Scientist: A phenylalanine on a loop stands out among the many charged residues at this site. The target is a DUF4325 domain-containing protein from Pseudomonadota, paired with an 83-residue minibinder.

Target sequence: MGETMIIVAKDFSRAPAGRFISDGPNSGTRFRDDYLVPALNRGDDVVVQLDGVRAYGSSFLDEAFGGLKRMGYAAADLVKRIKLLSSDPSLVAEIRGYWS

Starting binder: PPRLSEAERKRALAFMYKLHYALRKGNTSPLPPEAQRQVARLSPEDKQELLRLAERAMRIDEDGGSPEAFDRAVAAARRFLAQ

Folding the sequences together gives this model.
């Protein structure tokens, strides 16, 4: 069992925004498909460092993380396999809410 | 038009998401074997159209569109895939 660390601000964008690819280059769809899904499909647990980003829009977060559930990942597996690192507990709570 | 149950709509949405992912990434492994074969037959142009059709269904669901509109969008994508 491996572990993948994803530092959003470093590995993806300091300004993630939008839901779908057509909304822009730093969309929730791109983060999900390029970072989260590949790591989950390798069988890794995933650690997401959320600090360092200017702001997170709800559309980005819902598509990046809620989109996993819509794609067919079980919510219990997402809670178990994705660890969220943040200095902002309300952000963590929002993201976990998209898995309910 | 055929009406999907709530459970069928959830499965159809998951299929649209998996199809969209497969077409974007060029990786059909998340799809059922028949769908993998169907995608493999499509030209690059047809793959782009199927990508648009799958995304349309996903947007209808996100925007809270009617169940009938969602079902029609799913049917259109499935017909195009099966061509």
């Amino acid at each position: 069992m491996g572990e993948t660390m994803i530092i959003v601000a470093k590995d993806f964008s300091r300004a993630p925004a939008g839901r779908f690819i057509s909304d822009g280059p730093n969309s929730g769809t791109r983060f999900r498909d390029d970072y989260l899904v590949p790591a989950l499909n390798r069988g890794d647990d995933v650690v997401v460092q959320l600090d360092g980003v200017r702001a997170y829009g709800s559309s980005f977060l819902d598509e990046a993380f809620g989109g996993l559930k819509r794609m067919g990942y079980a919510a219990a597996d997402l809670v178990k396999r994705i660890k969220l690192l943040s200095s902002d507990p309300s952000l963590v709570a929002e993201i976990r809410g998209y898995w309910s | 038009p055929p009406r999907l149950s709530e459970a069928e709509r959830k499965r159809a949405l998951a299929f649209m998401y998996k199809l969209h992912y497969a077409l974007r990434k060029g990786n059909t492994s998340p799809l059922p074997p028949e769908a993998q074969r169907q995608v493999a037959r499509l030209s690059p142009e047809d793959k782009q159209e199927l990508l648009r059709l799958a995304e349309r269904a996903m947007r209808i669901d996100e925007d809270g569109g009617s169940p009938e509109a969602f079902d029609r969008a799913v049917a259109a994508a499935r017909r195009f895939l099966a061509q």

Colleague: Every structure and binding effect here is computed, not measured.

Scientist: True or false: with R24G, the binder no longer binds as well as the starting design.

Colleague: True, it is predicted to bind less well. R24, on binder helix 1, rests against target I21 and forms a salt bridge with target D33. Glycine keeps neither contact and may also loosen the helix.

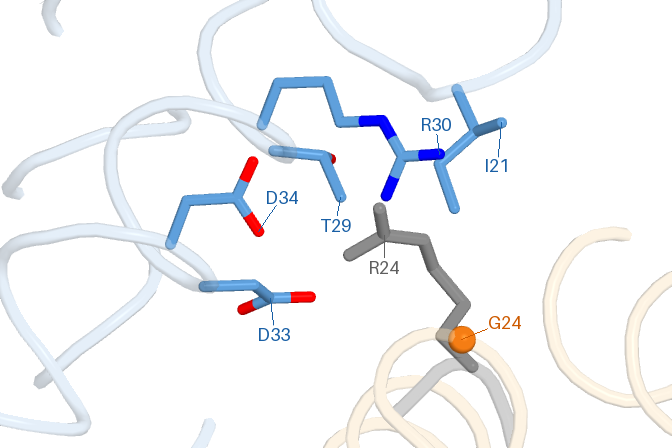
R24G near target I21, D33 and D34, with the old side chain gray, the new orange and target residues blue. In every panel, a dashed line is a polar contact in that particular model; the description keeps to bonds found in a majority of the models.

Scientist: Before I order K25R, does it hurt binding?

Colleague: No, the prediction is essentially neutral. Lysine and arginine both pair with target D34, so either positive charge seems to serve. The start remains the best design so far.

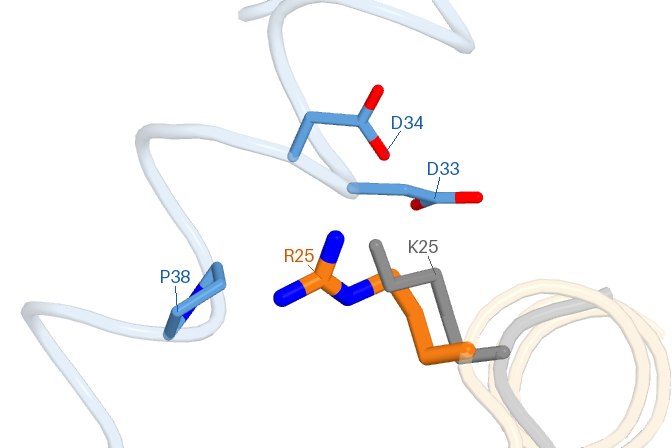
K25R beside target D33, D34 and P38.

Scientist: If we introduce L13D, should we expect improvement?

Colleague: No, expect a steep decline. L13, on helix 1, lies against target R70, and the mutant cannot be placed reliably. Aspartate might seem a natural partner for arginine, but this spot may need nonpolar contact instead.

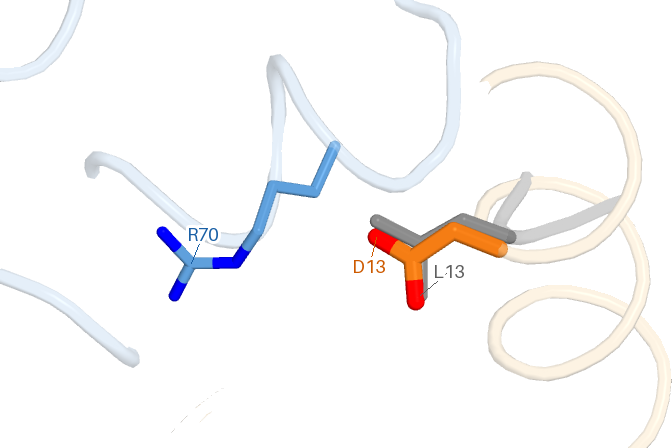
L13D beside target R70.

Scientist: What is the effect of R24Y?

Colleague: Positive, as modelled. Tyrosine gives up the salt bridge but lies against target I21, D33 and D34, hydrogen bonding to the last. Its broad ring probably covers this patch better. This becomes the best design so far.

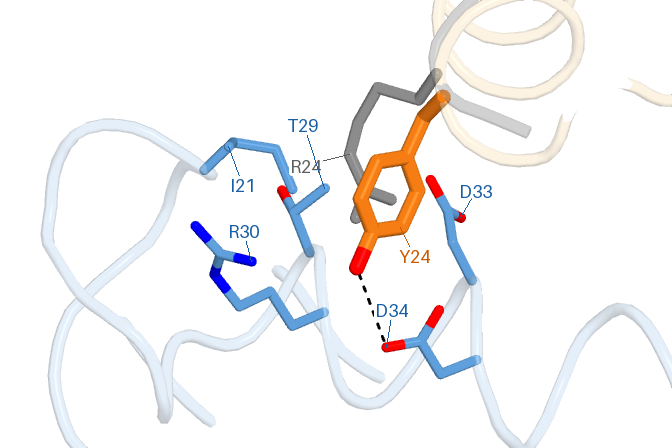
R24Y among target I21, D33 and D34.

Scientist: Tell me whether E55I with M58V improves affinity.

Colleague: No, predicted affinity drops sharply. Both original residues, on binder helix 3, touch target F20, and E55 hydrogen bonds to target S22. No dependable complex emerges afterward. Isoleucine cannot make that bond, and two beta-branched residues may strain the helix, but neither mutation can be singled out.

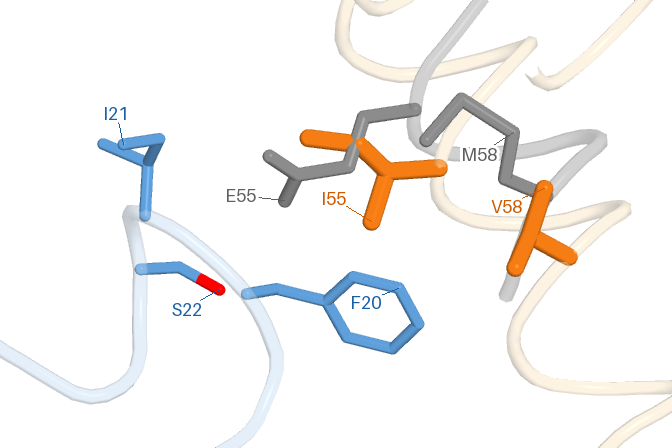
E55I and M58V near target F20, I21 and S22.

Scientist: What happens when the binder carries P30L?

Colleague: Predicted binding improves greatly. This loop proline only grazes target N41, while leucine brushes target V37, N41 and M71, and binder Y17 gains contact with target G67. Such light touches hardly explain so large a gain. The best design so far now carries R24Y and P30L.

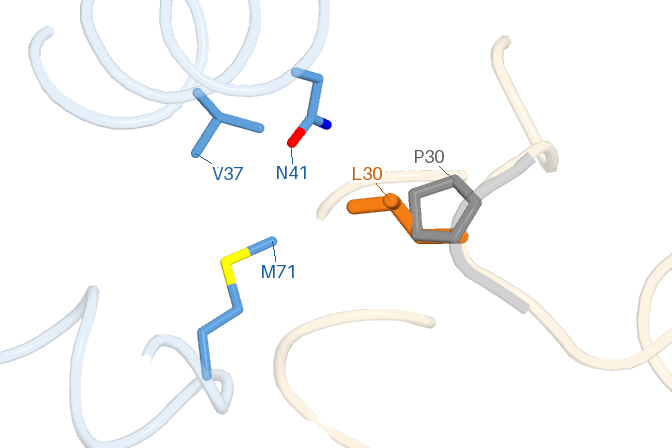
P30L near target V37, N41 and M71.

Scientist: True or false: adding L13D and Y21N weakens binding.

Colleague: True, severely, in the prediction. Binder L13 normally meets target R70, while binder Y21 covers target D33, V37 and M71. Small polar replacements plausibly strip away that packing, though the mutant's placement is too uncertain to tell.

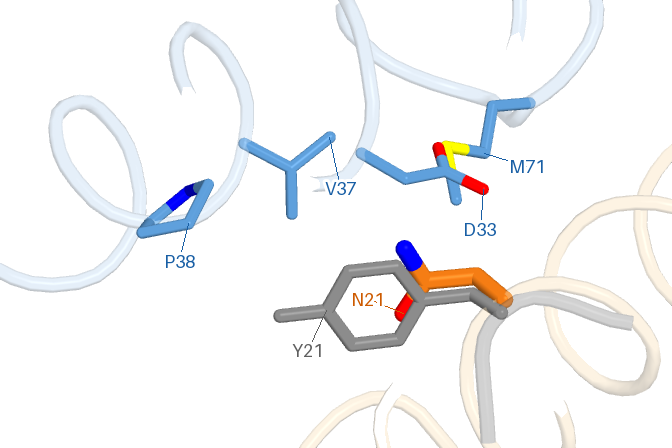
Y21N near target D33, V37 and M71.

Scientist: Before A35S goes on the order sheet, does it do any harm?

Colleague: No, it is computed to be about neutral. On binder helix 2, neither alanine nor serine makes lasting contact with the target. We keep alanine.

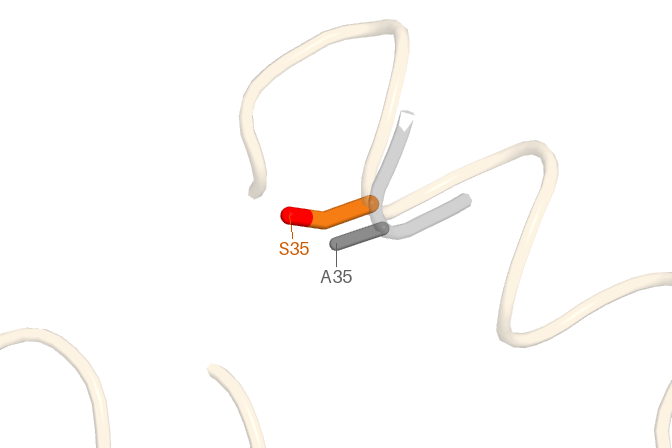
A35S, with no target residue close enough to draw.

Scientist: Should we expect a better binder from K18Y plus Y24E?

Colleague: No, expect a much worse one, with no trustworthy bound structure. Binder K18 ordinarily touches target M71, and Y24 sits against target D33 and D34. Glutamate could be repelled by those acids, although K18Y may share the blame.

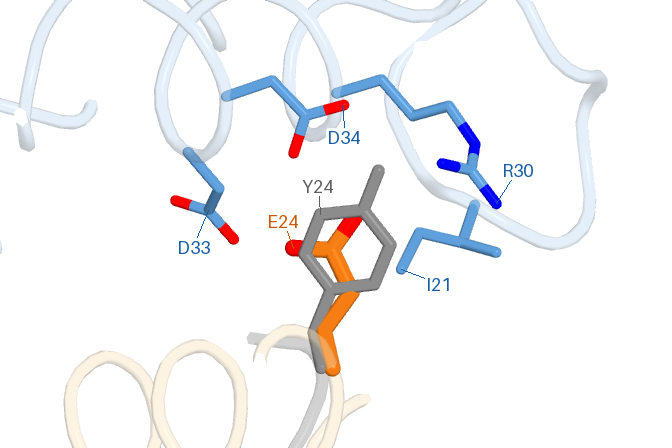
Y24E near target I21, R30, D33 and D34.

Scientist: And the effect of D61E?

Colleague: Neutral, by prediction. Binder D61 only skims target R70 and glutamate makes no steady contact, so little seems at stake. Aspartate stays.

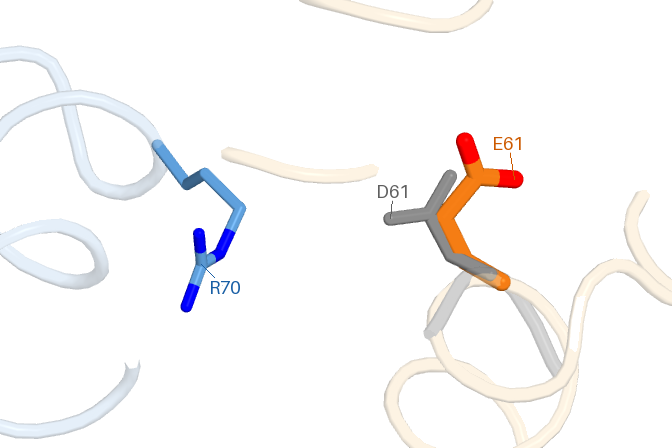
D61E near target R70.

Scientist: Can you tell me whether Y24R with E62Q raises affinity?

Colleague: No, predicted affinity is steady. Arginine pairs with target D33 and D34, while binder Y17 and H20 lose some packing. Glutamine trades a salt bridge with target R19 for a hydrogen bond and removes a negative charge near target D62. Gains and losses may cancel, and neither mutation is kept.

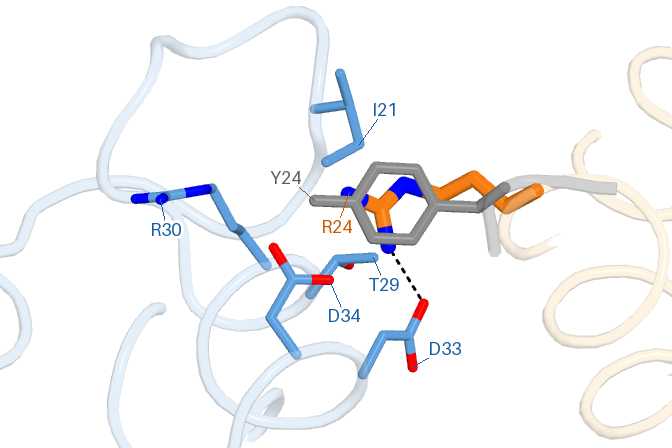
Y24R near target I21, D33 and D34.

Scientist: What happens with M58F and R59F together?

Colleague: Modelled binding deteriorates badly. Both phenylalanines still touch target F20, but R59's salt bridge to target D23 disappears, as do the hydrogen bonds from binder R59 and E55 to target S22. Aromatic packing apparently cannot replace that polar network.

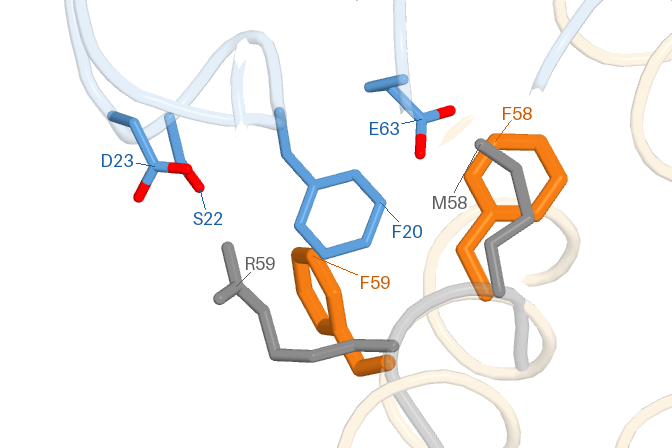
M58F and R59F near target F20, S22 and D23.

Scientist: True or false: L13Y binds less well than the best design so far.

Colleague: True, it is expected to bind far less well. Tyrosine touches target R70 just as leucine does, so the contacts do not explain it. Taken with L13D, this suggests a preference for a moderately sized nonpolar side chain.

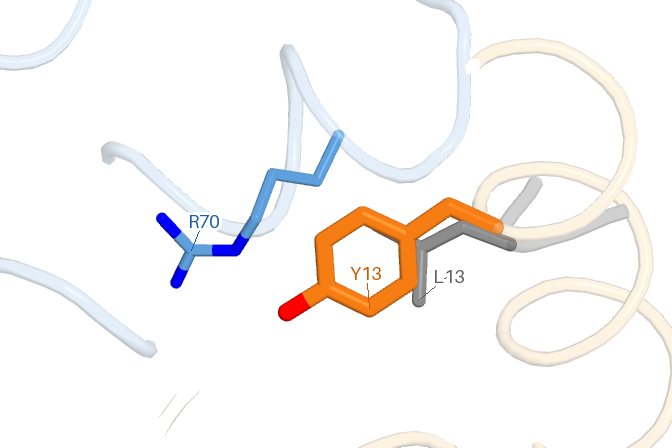
L13Y beside target R70.

Scientist: Before I order A14T with E55D, does the pair hurt binding?

Colleague: Yes, predicted binding suffers heavily. Threonine keeps alanine's contact with target M71 and adds a hydrogen bond to the backbone of target R70. However, aspartate, perhaps too short, loses E55's hold on target F20, I21 and S22. Binder L13, Y17 and Y24 also lose contacts, and either mutation could be responsible.

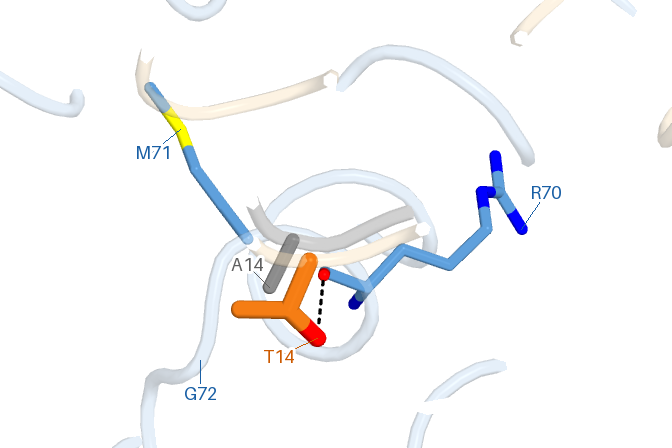
A14T near target R70, M71 and G72.

Scientist: If we introduce M58A, should the binder improve?

Colleague: No, expect no meaningful change. Alanine still reaches target F20, so methionine's length seems dispensable. The best design so far keeps M58.

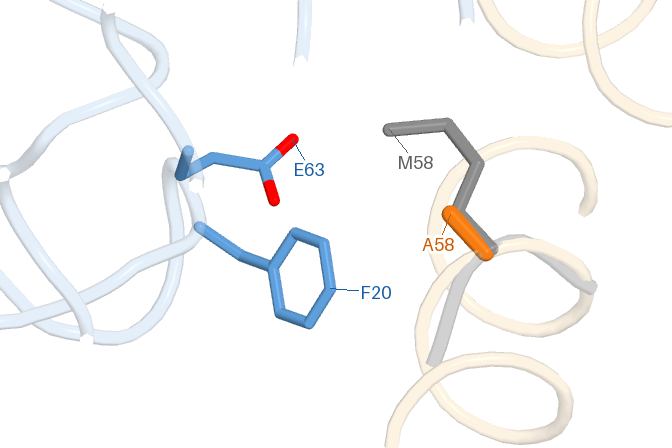
M58A near target F20 and E63.

Scientist: What is the effect of M58E with E62A?

Colleague: Negative, as computed. Glutamate retains the contact with target F20, while alanine touches target R19 without the former salt bridge. Binder H20 also loses contact with target I21. Charge beside a phenylalanine ring may be costly, but this design cannot separate the two mutations.

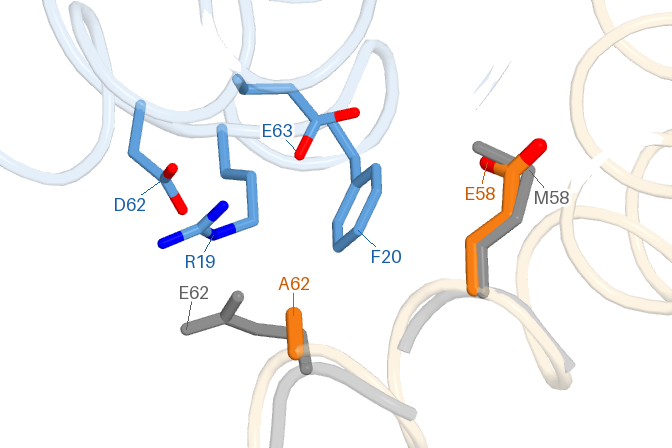
M58E and E62A near target R19, F20, D62 and E63.

Scientist: Tell me whether Y21K improves affinity.

Colleague: No, expected affinity falls steeply, and no convincing complex is found. Tyrosine spans target D33, V37 and M71. Lysine could in principle pair with the acid, but probably covers the two nonpolar residues poorly.

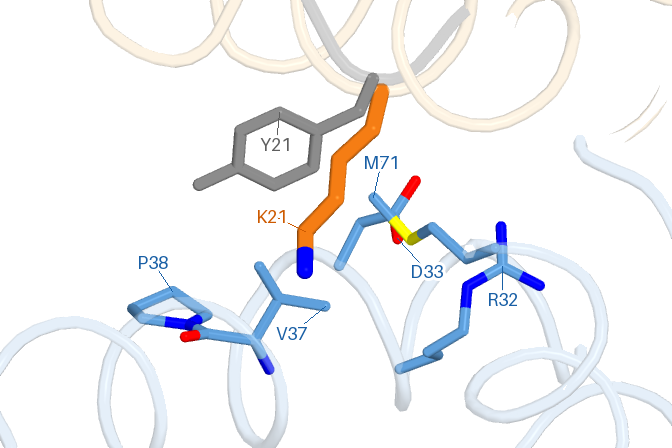
Y21K laid onto the earlier design's pose, near target D33, V37 and M71.

Scientist: What happens to binding with M58W?

Colleague: It is predicted to deteriorate. Tryptophan reaches beyond target F20 to target T29, R32 and E63, but binder Y17 loses packing against target E63 and G67, and binder E55 loses a hydrogen bond to target S22. The bulky ring seems to gain contacts at its neighbours' expense.

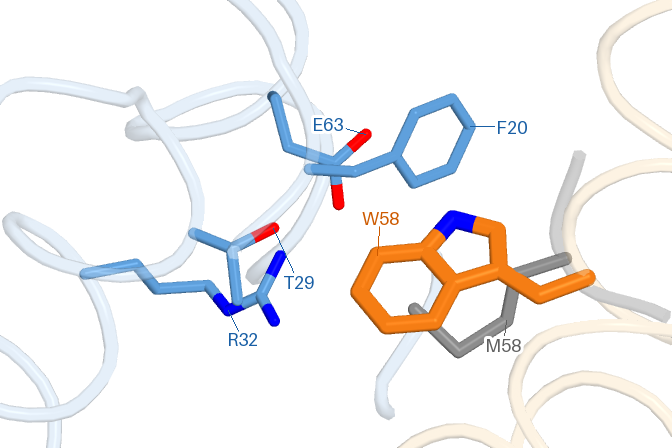
M58W among target F20, T29, R32 and E63.

Scientist: True or false: with L51M and E62A, binding falls below that of the best design so far.

Colleague: False, it is predicted to bind better, and both mutations are kept. L51 has no stable target contact, whereas methionine reaches target I21. Alanine gives up the salt bridge to target R19, but rests against target R19 and F20 and removes the like charge near target D62. Either could help, although E62A also appears in a weaker design alongside M58E.

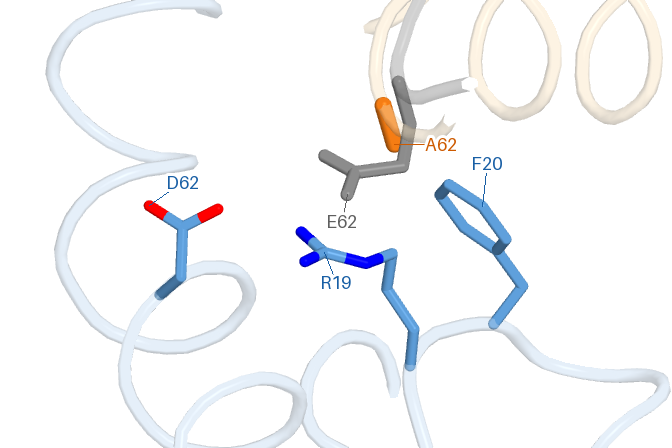
E62A near target R19, F20 and D62.

Scientist: Which design is best overall?

Colleague: The one with R24Y, P30L, L51M and E62A. It is predicted to bind far better than the start, with a confidently modelled interface.

Its sequence: PPRLSEAERKRALAFMYKLHYALYKGNTSLLPPEAQRQVARLSPEDKQELMRLAERAMRIDADGGSPEAFDRAVAAARRFLAQ

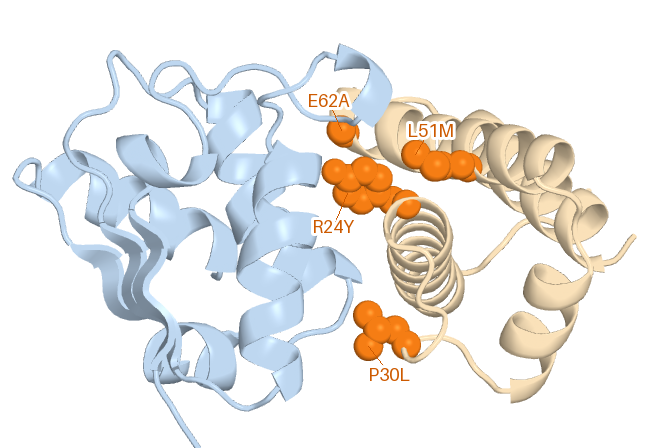
The final complex, with the target pale blue, the binder pale orange and side chains that differ from the start as orange spheres.

Scientist: What does this target want from a binder?

Colleague: On helix 1, the predictions favor leucine at 13 against target R70, tyrosine at 21 over target V37 and M71, and tyrosine at 24 and a positive charge at 25 beside target D33 and D34. Binder Y17 hydrogen bonds to target E63 and R70, though no design varies it. In the loop, they favor leucine over proline at 30.

On helix 3, they favor keeping E55 and R59 for polar bonds to the target loop around S22 and D23. Methionine at 51 and alanine at 62, taken together, add packing on target I21 and F20, while methionine or alanine suffices at 58.

They disfavor aspartate or tyrosine at 13, lysine at 21, glycine at 24 and tryptophan at 58. Paired mutations also caution, less directly, against an acid at 24 or 58 and against replacing E55 or R59.